The target is a YcfA family protein, possibly a single domain of it, and the binder is a nanobody. The site spans helical surface and neighbouring loops, mixing exposed leucines with charged side chains and accessible backbone.

Target sequence: MTKLPNLSGHELARALRRLGYEEDHRTGSHIILRQAASPHRRLTVPDHKEIAKGTLRAVIRQAGLTVEELLGLLE

Starting nanobody: QVQLQESGGGLVQPGGSLRLSCAASGTTIIGSILGWYRQAPGKERELVASIRSLGATTYAESVEGRFTISRDNVKNTLYLQMNSLKPEDTAMYYCRDIITESWGQGTQVTVSS

Structure prediction before any mutation:
Amino acid sequence: MTKLPNLSGHELARALRRLGYEEDHRTGSHIILRQAASPHRRLTVPDHKEIAKGTLRAVIRQAGLTVEELLGLLE
Amino acid sequence: QVQLQESGGGLVQPGGSLRLSCAASGTTIIGSILGWYRQAPGKERELVASIRSLGATTYAESVEGRFTISRDNVKNTLYLQMNSLKPEDTAMYYCRDIITESWGQGTQVTVSS
């Protein structure tokens, strides 16, 4: 079982940029990302120093990623 | 070391179809994020389609509804089915492993009457 990383909101947004997610706007302490390619998925990423693991798991699921894929994108 | 080799390009009339293949060697594509990119003369390389290991796909707006990306993990091969081809689809098409940032050599697709 691959463990979830300790990850900031900025680091997650940076990794997701490799999948074509770009910052659309911010609302409160959240970064709203939008995928440039169809179907233009949107993701909400907390702008925290360390994202709670439950939240990170939810974002990964919404992005259609495995933990292994996320780890590959962080390298 | 990952090696990617595209095939299936060629000359086709407008409205025609082609199926591109990308054979991977040196590693498995299981667990990776894969994509097809294309580059027309004088333009930058652009994403055409991508597919994640769990099957989620993306498509460029210009090809949505006409192209289908798929993968065969047993054959270690990525595919792009291209239907209703237009002259604007003329380009060199490249396979990419997005995780390793590896590129194939490219296969030319030319759509002309």

Numbering is sequential along each chain and follows no antibody scheme. All structures and binding outcomes here are computed, not measured. Each round alters the parent sequence, the best design so far, and its substitutions carry forward only if predicted binding improves.

Round 1 swaps in G31L and I98T, which are predicted to leave the nanobody a weaker binder. In the parent, Gly31 of CDR1 only grazes target Glu69, and the backbone of Ile98 in CDR3 hydrogen-bonds to target Arg18. The variant has no reliable pose, so its contacts are unknown.

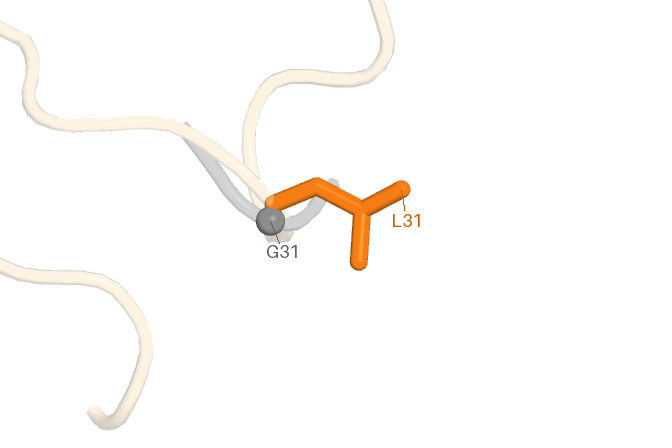
G31L overlaid on the parent's pose, with the old side chain gray and the new one orange; target residues, blue in these close-ups, are too distant to appear. The close-ups each come from a single predicted structure, whose polar contacts are dashed; the text follows the consensus of the predictions, so the two can differ.

In round 2, the call for R52K, S53Q, I99R and E101N is that predicted binding is far down. In CDR2, Arg52 lies against target Gly64 and Leu65, and Ser53 hydrogen-bonds to target Glu69. In CDR3, Ile99 rests on target Gly72 and Leu73, and Glu101 forms a salt bridge with target Arg18. Asparagine cannot keep that charge pair, but with no settled pose the loss cannot be pinned on one substitution.

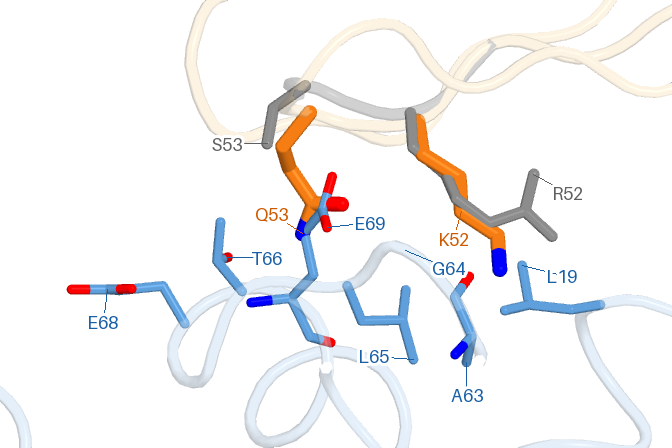
R52K and S53Q overlaid on the parent's pose, near target Gly64, Leu65, Thr66 and Glu69.

Given L54F and Y59N in round 3, both in CDR2, modelled binding drops. The parent's Leu54 packs against target Thr66, and its Tyr59 pairs backbone to backbone with target Ser38. A rigid ring may fit poorly at the former, though the variant's placement is too uncertain to tell.

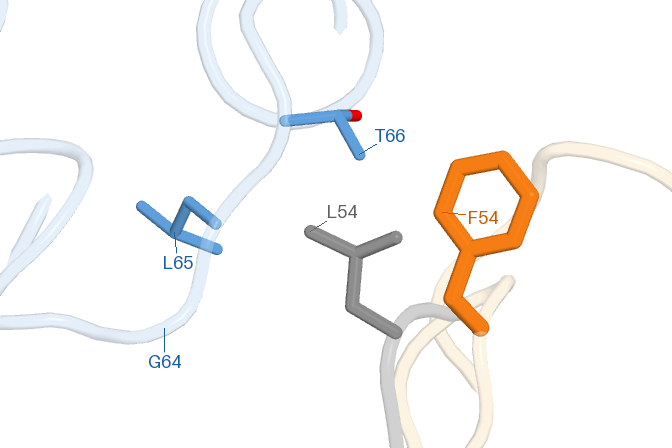
L54F beside target Gly64, Leu65 and Thr66.

Round 4 brings S32H, T58R, Y59H and I98Q, which are expected to make a far weaker binder. Binder Ser32 and Thr58 touch the target only lightly, while Tyr59 and Ile98 bond through backbone. Arginine at 58 would put positive charge near target Arg41, one possible cause, but no dependable complex emerges.

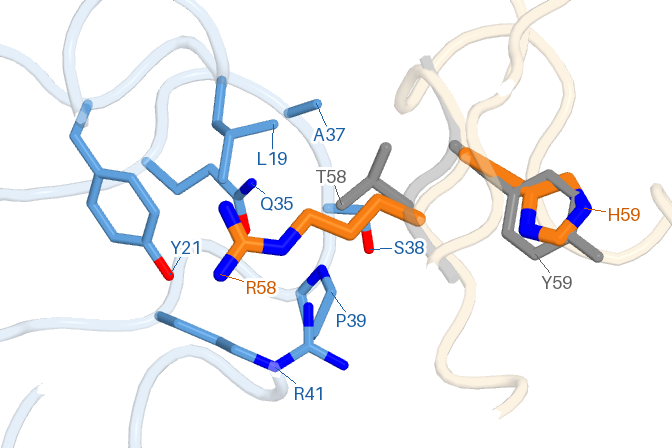
T58R and Y59H overlaid on the parent's pose, near target Gln35, Ala37, Ser38, Pro39 and Arg41.

For I33N and T57D in round 5, the prediction is that binding is sharply down, with no clear pose. The parent's Ile33, in CDR1, covers target Leu19, Glu69 and Leu73, and the backbone of its Thr57, in CDR2, bonds to target Arg41. An amide among those leucines would probably shed water without finding good hydrogen-bond partners.

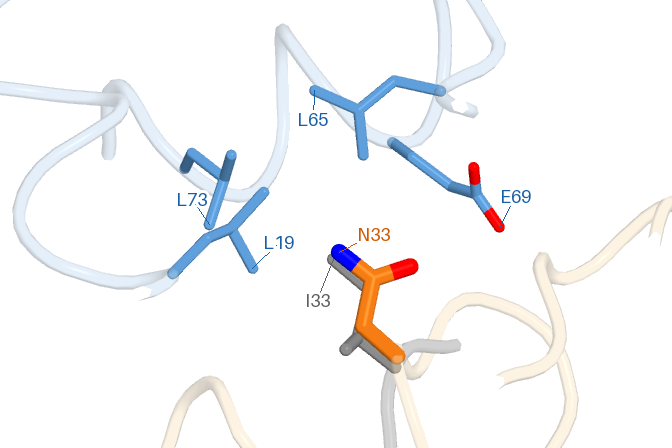
I33N beside target Leu19, Leu65, Glu69 and Leu73.

With S32Q and Y59I in round 6, computed binding falls. Binder Ser32 merely brushes target Glu69, and Tyr59's bond to target Ser38 needs no particular side chain. The variant cannot be placed with confidence, and the old contacts do not explain why.

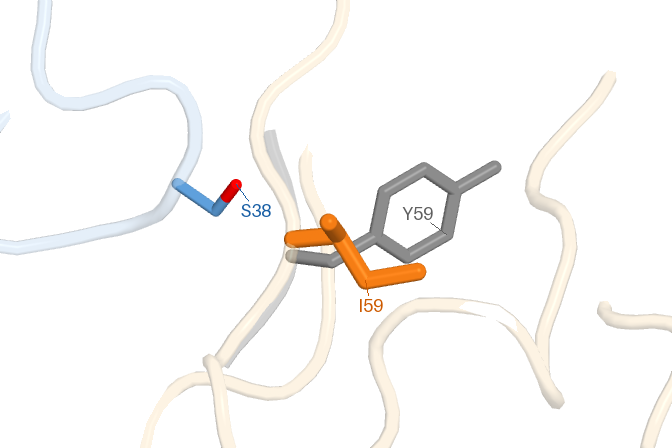
Y59I beside target Ser38.

Swapping in I33K and I99Y in round 7 should, by prediction, leave a much weaker binder. Both parent isoleucines lie on the hydrophobic patch around target Leu73. Lysine brings charge to it and tyrosine brings bulk, and either might account for the lack of a stable pose.

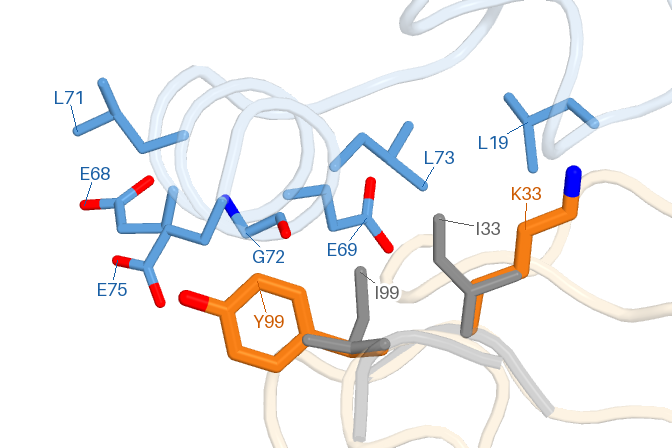
I99Y and I33K overlaid on the parent's pose, near target Leu19, Glu69, Gly72 and Leu73.

The computed call for round 8, with A56S, T57S, I99V and E101D, is that binding is down. Binder Ala56 and Thr57 sit by target Arg41, while Ile99 and Glu101 both engage target Arg18. Valine and aspartate keep the chemistry but are each a carbon shorter, so reach may matter, although no trustworthy pose confirms it.

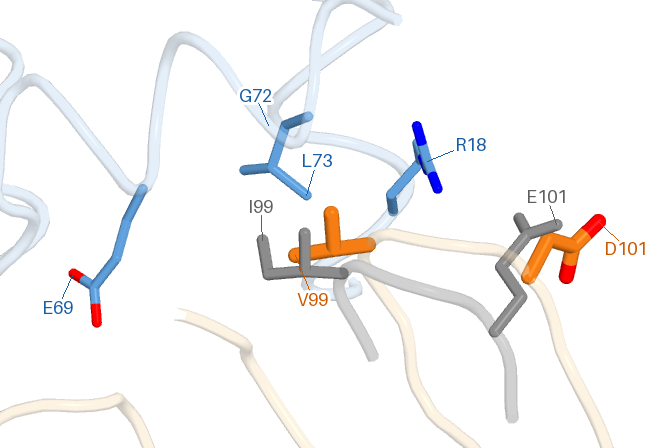
I99V and E101D near target Arg18, Glu69, Gly72 and Leu73.

Given S32A and L54F in round 9, predicted binding declines and the pose is unresolved. The parent's Ser32 contributes little contact, whereas its Leu54 rests on target Thr66. Phenylalanine has now lost with different partners, which casts suspicion on it without isolating it.

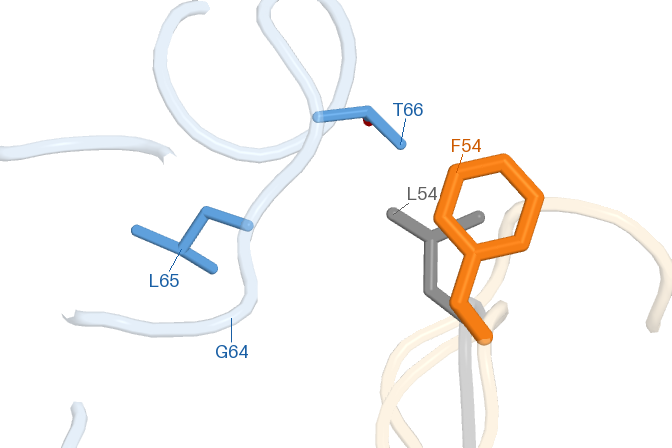
L54F against target Gly64, Leu65 and Thr66.

Round 10 introduces I30H and S32T in CDR1, which are predicted to make a stronger binder. Neither isoleucine nor histidine at 30 holds a steady target contact, and Thr32 skims target Glu69 as serine did. Binder Ile99 gains packing on Glu69, so the benefit may be indirect. Both substitutions join the parent sequence.

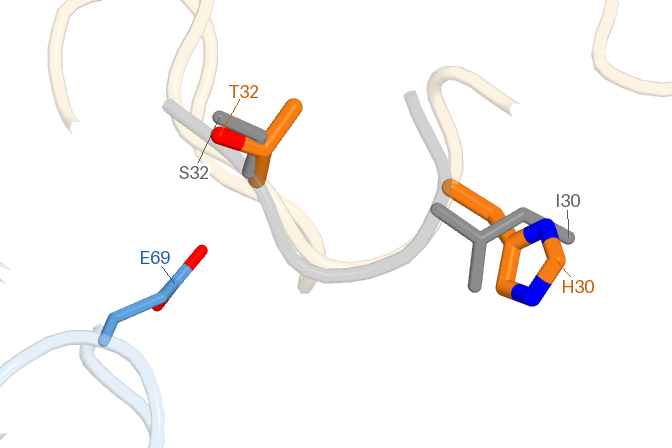
S32T and I30H, with target Glu69.

For T57I and T58L in round 11, modelled binding is far down. The parent's threonines run along the target's Gln35 to Arg41 stretch, with Thr57 bonding to Arg41 through backbone. Larger, greasier side chains may crowd this mostly polar stretch, but the variant gives no firm pose.

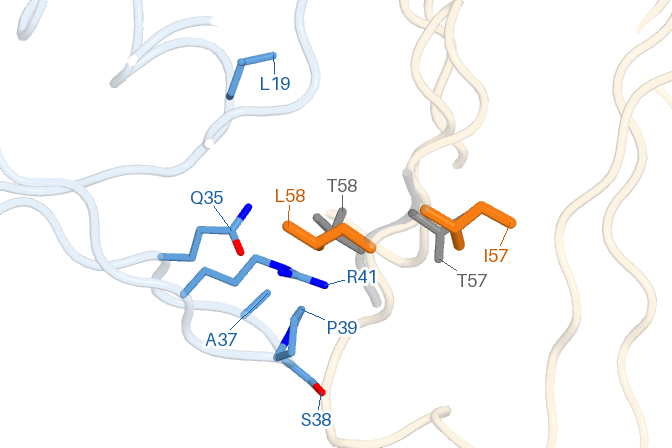
T58L and T57I near target Gln35, Ala37, Ser38, Pro39 and Arg41.

Given R52T alone in round 12, predicted binding rises greatly. Binder Arg52 hydrogen-bonds to the backbone of target Ala63 but sits close to the like charge of target Arg41. Threonine bonds to the backbone of target Gly64 instead and keeps the packing on Gly64 and Leu65. Binder Leu54 now reaches target Leu65 and Thr58 reaches target Ala37, while Ile99 loses target Leu73. Relief of repulsion and a closer CDR2 fit are the likely reasons, and the lysine of round 2 would have kept the charge. R52T carries forward.

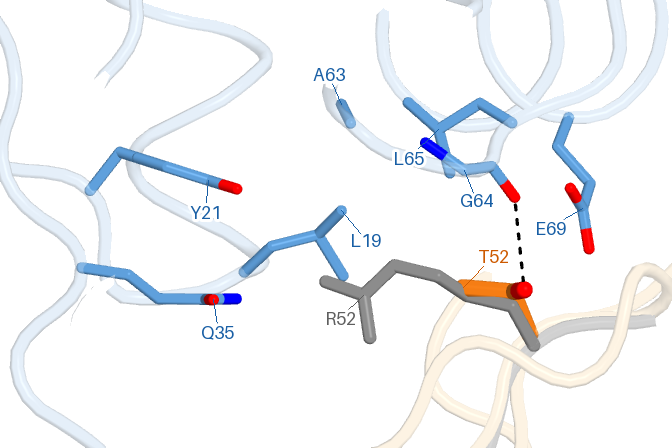
R52T among target Leu19, Ala63, Gly64 and Leu65.

Swapping in T32N and I33D in round 13 is expected to leave a far weaker binder, with no credible pose. Binder Thr32 is marginal to the interface, but Ile33 now covers target Leu19, Leu65, Glu69 and Leu73. Aspartate would put a charge among leucines and beside another acid.

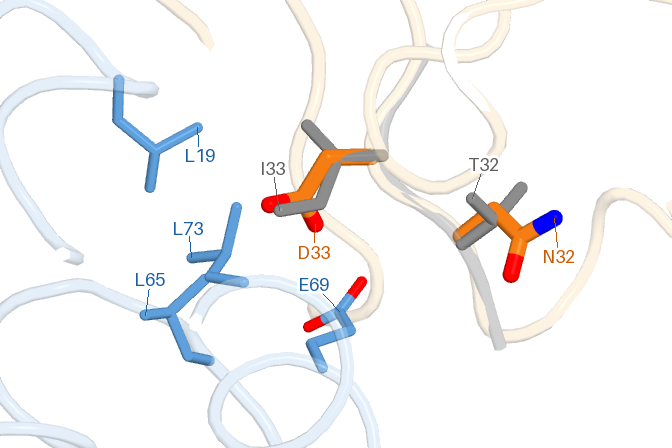
I33D and T32N overlaid on the parent's pose, near target Leu19, Leu65, Glu69 and Leu73.

The call for T32N alone, in round 14, is that predicted binding is about flat. Asparagine, like threonine, makes only glancing contact with target Glu69. This points to I33D as the cause of the previous loss. The parent sequence keeps Thr32.

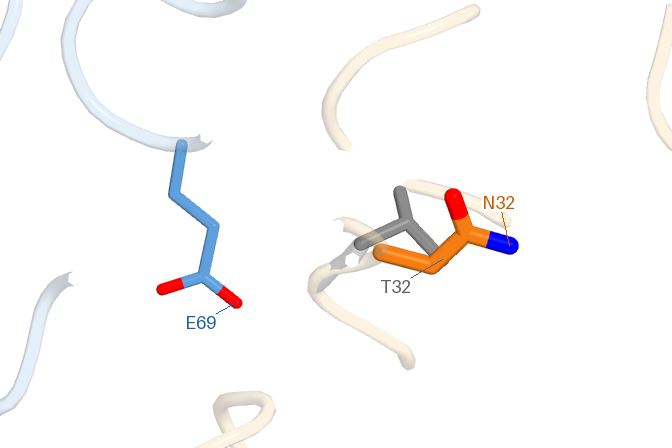
T32N beside target Glu69.

With I29Y, I33G, T57A and T100S in round 15, computed binding rises. Binder positions 29 and 100 have no steady contact before or after, and Ala57 retains the backbone bond to target Arg41. Gly33 gives up isoleucine's packing but hydrogen-bonds to target Glu69 through its backbone, and binder Leu54 gains a backbone pairing with target Gly64. Glycine may allow a closer approach without burying a polar side chain, though no single substitution can take the credit. The whole set is kept.

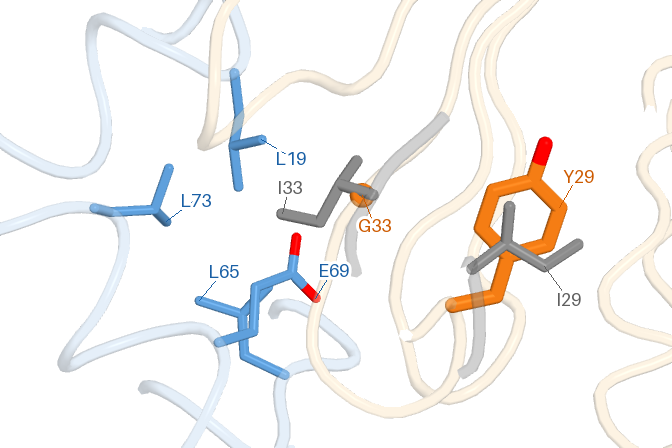
I33G and I29Y, with target Leu19, Leu65, Glu69 and Leu73.

Round 16 swaps in S53L, which is predicted to leave a weaker binder. The parent's Ser53 hydrogen-bonds to target Thr66 and Glu69. Leucine packs on both and keeps the backbone bond to Glu69, but has no hydroxyl for the other bonds. Binder Gly33 and Ile99 also lose their hold on Glu69, suggesting that the small serine supports a wider network.

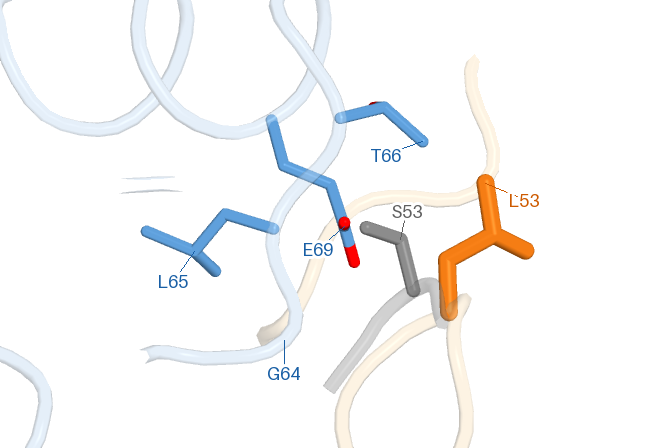
S53L beside target Gly64, Leu65, Thr66 and Glu69.

For G33Q and S53Y in round 17, expected binding is steeply down. The parent's Gly33 and Ser53 both bond to target Glu69. Large side chains here plausibly obstruct that close approach, though the modelling settles on no pose.

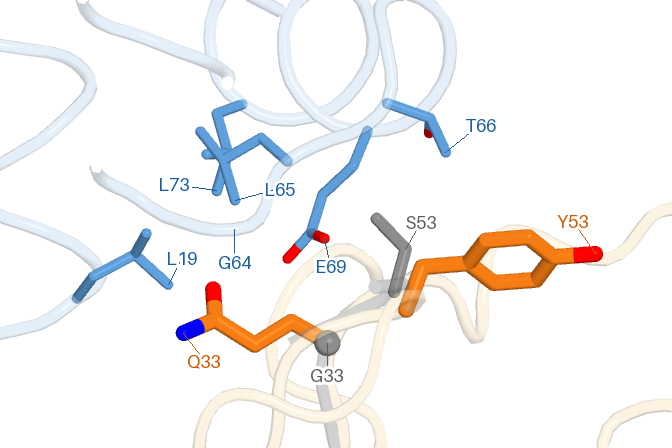
S53Y and G33Q overlaid on the parent's pose, near target Leu19, Thr66, Glu69 and Leu73.

Given I99L in round 18, predicted binding drops heavily. Binder Ile99 packs on target Glu69 and Gly72, but leucine keeps only Gly72. Target Arg18 loses its bonds to the backbone of binder residues 98 and 99 and its salt bridge with binder Glu101, while framework Glu64 gains only some packing on target Ser38. Isoleucine's exact shape, branched next to the backbone, appears to hold CDR3 in register.

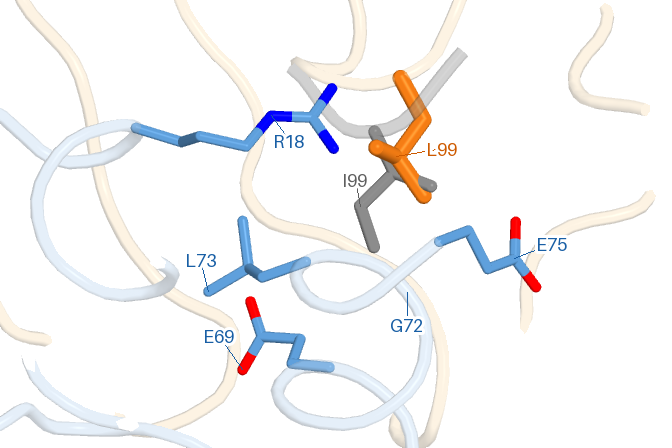
I99L near target Arg18, Glu69, Gly72 and Leu73.

The best design comes from round 15 and carries I29Y, I30H, S32T, I33G, R52T, T57A and T100S. It is predicted to bind far better than the start, with a confidently modelled interface in which binder His30 also hydrogen-bonds to target Glu68.

Final nanobody: QVQLQESGGGLVQPGGSLRLSCAASGTTYHGTGLGWYRQAPGKERELVASITSLGAATYAESVEGRFTISRDNVKNTLYLQMNSLKPEDTAMYYCRDIISESWGQGTQVTVSS

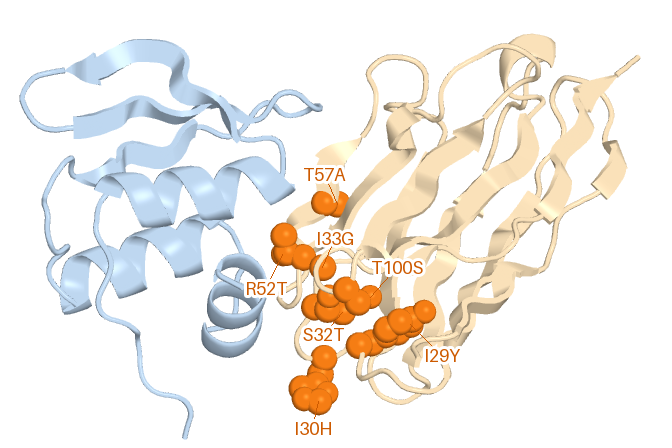
The whole final complex, with the target pale blue, the binder pale orange and side chains that differ from the start as orange spheres.

Against this target, the predictions favor a close fit rich in backbone hydrogen bonds. The clearest side-chain preferences in the binder are a small, uncharged threonine at 52 against target Gly64 and Leu65, serine at 53 for target Thr66 and Glu69, and isoleucine at 99, which with Glu101 secures target Arg18. With less certainty, they favor glycine or isoleucine at 33, leucine at 54 and small residues at 57 and 58. Binder Tyr59 and framework Glu61 and Glu64 hold the target's Ser38 and His40, although those glutamates are untested. The predictions argue against positive charge near target Arg41, polar or charged side chains at 33, bulk at 53, and even conservative substitutions at 99.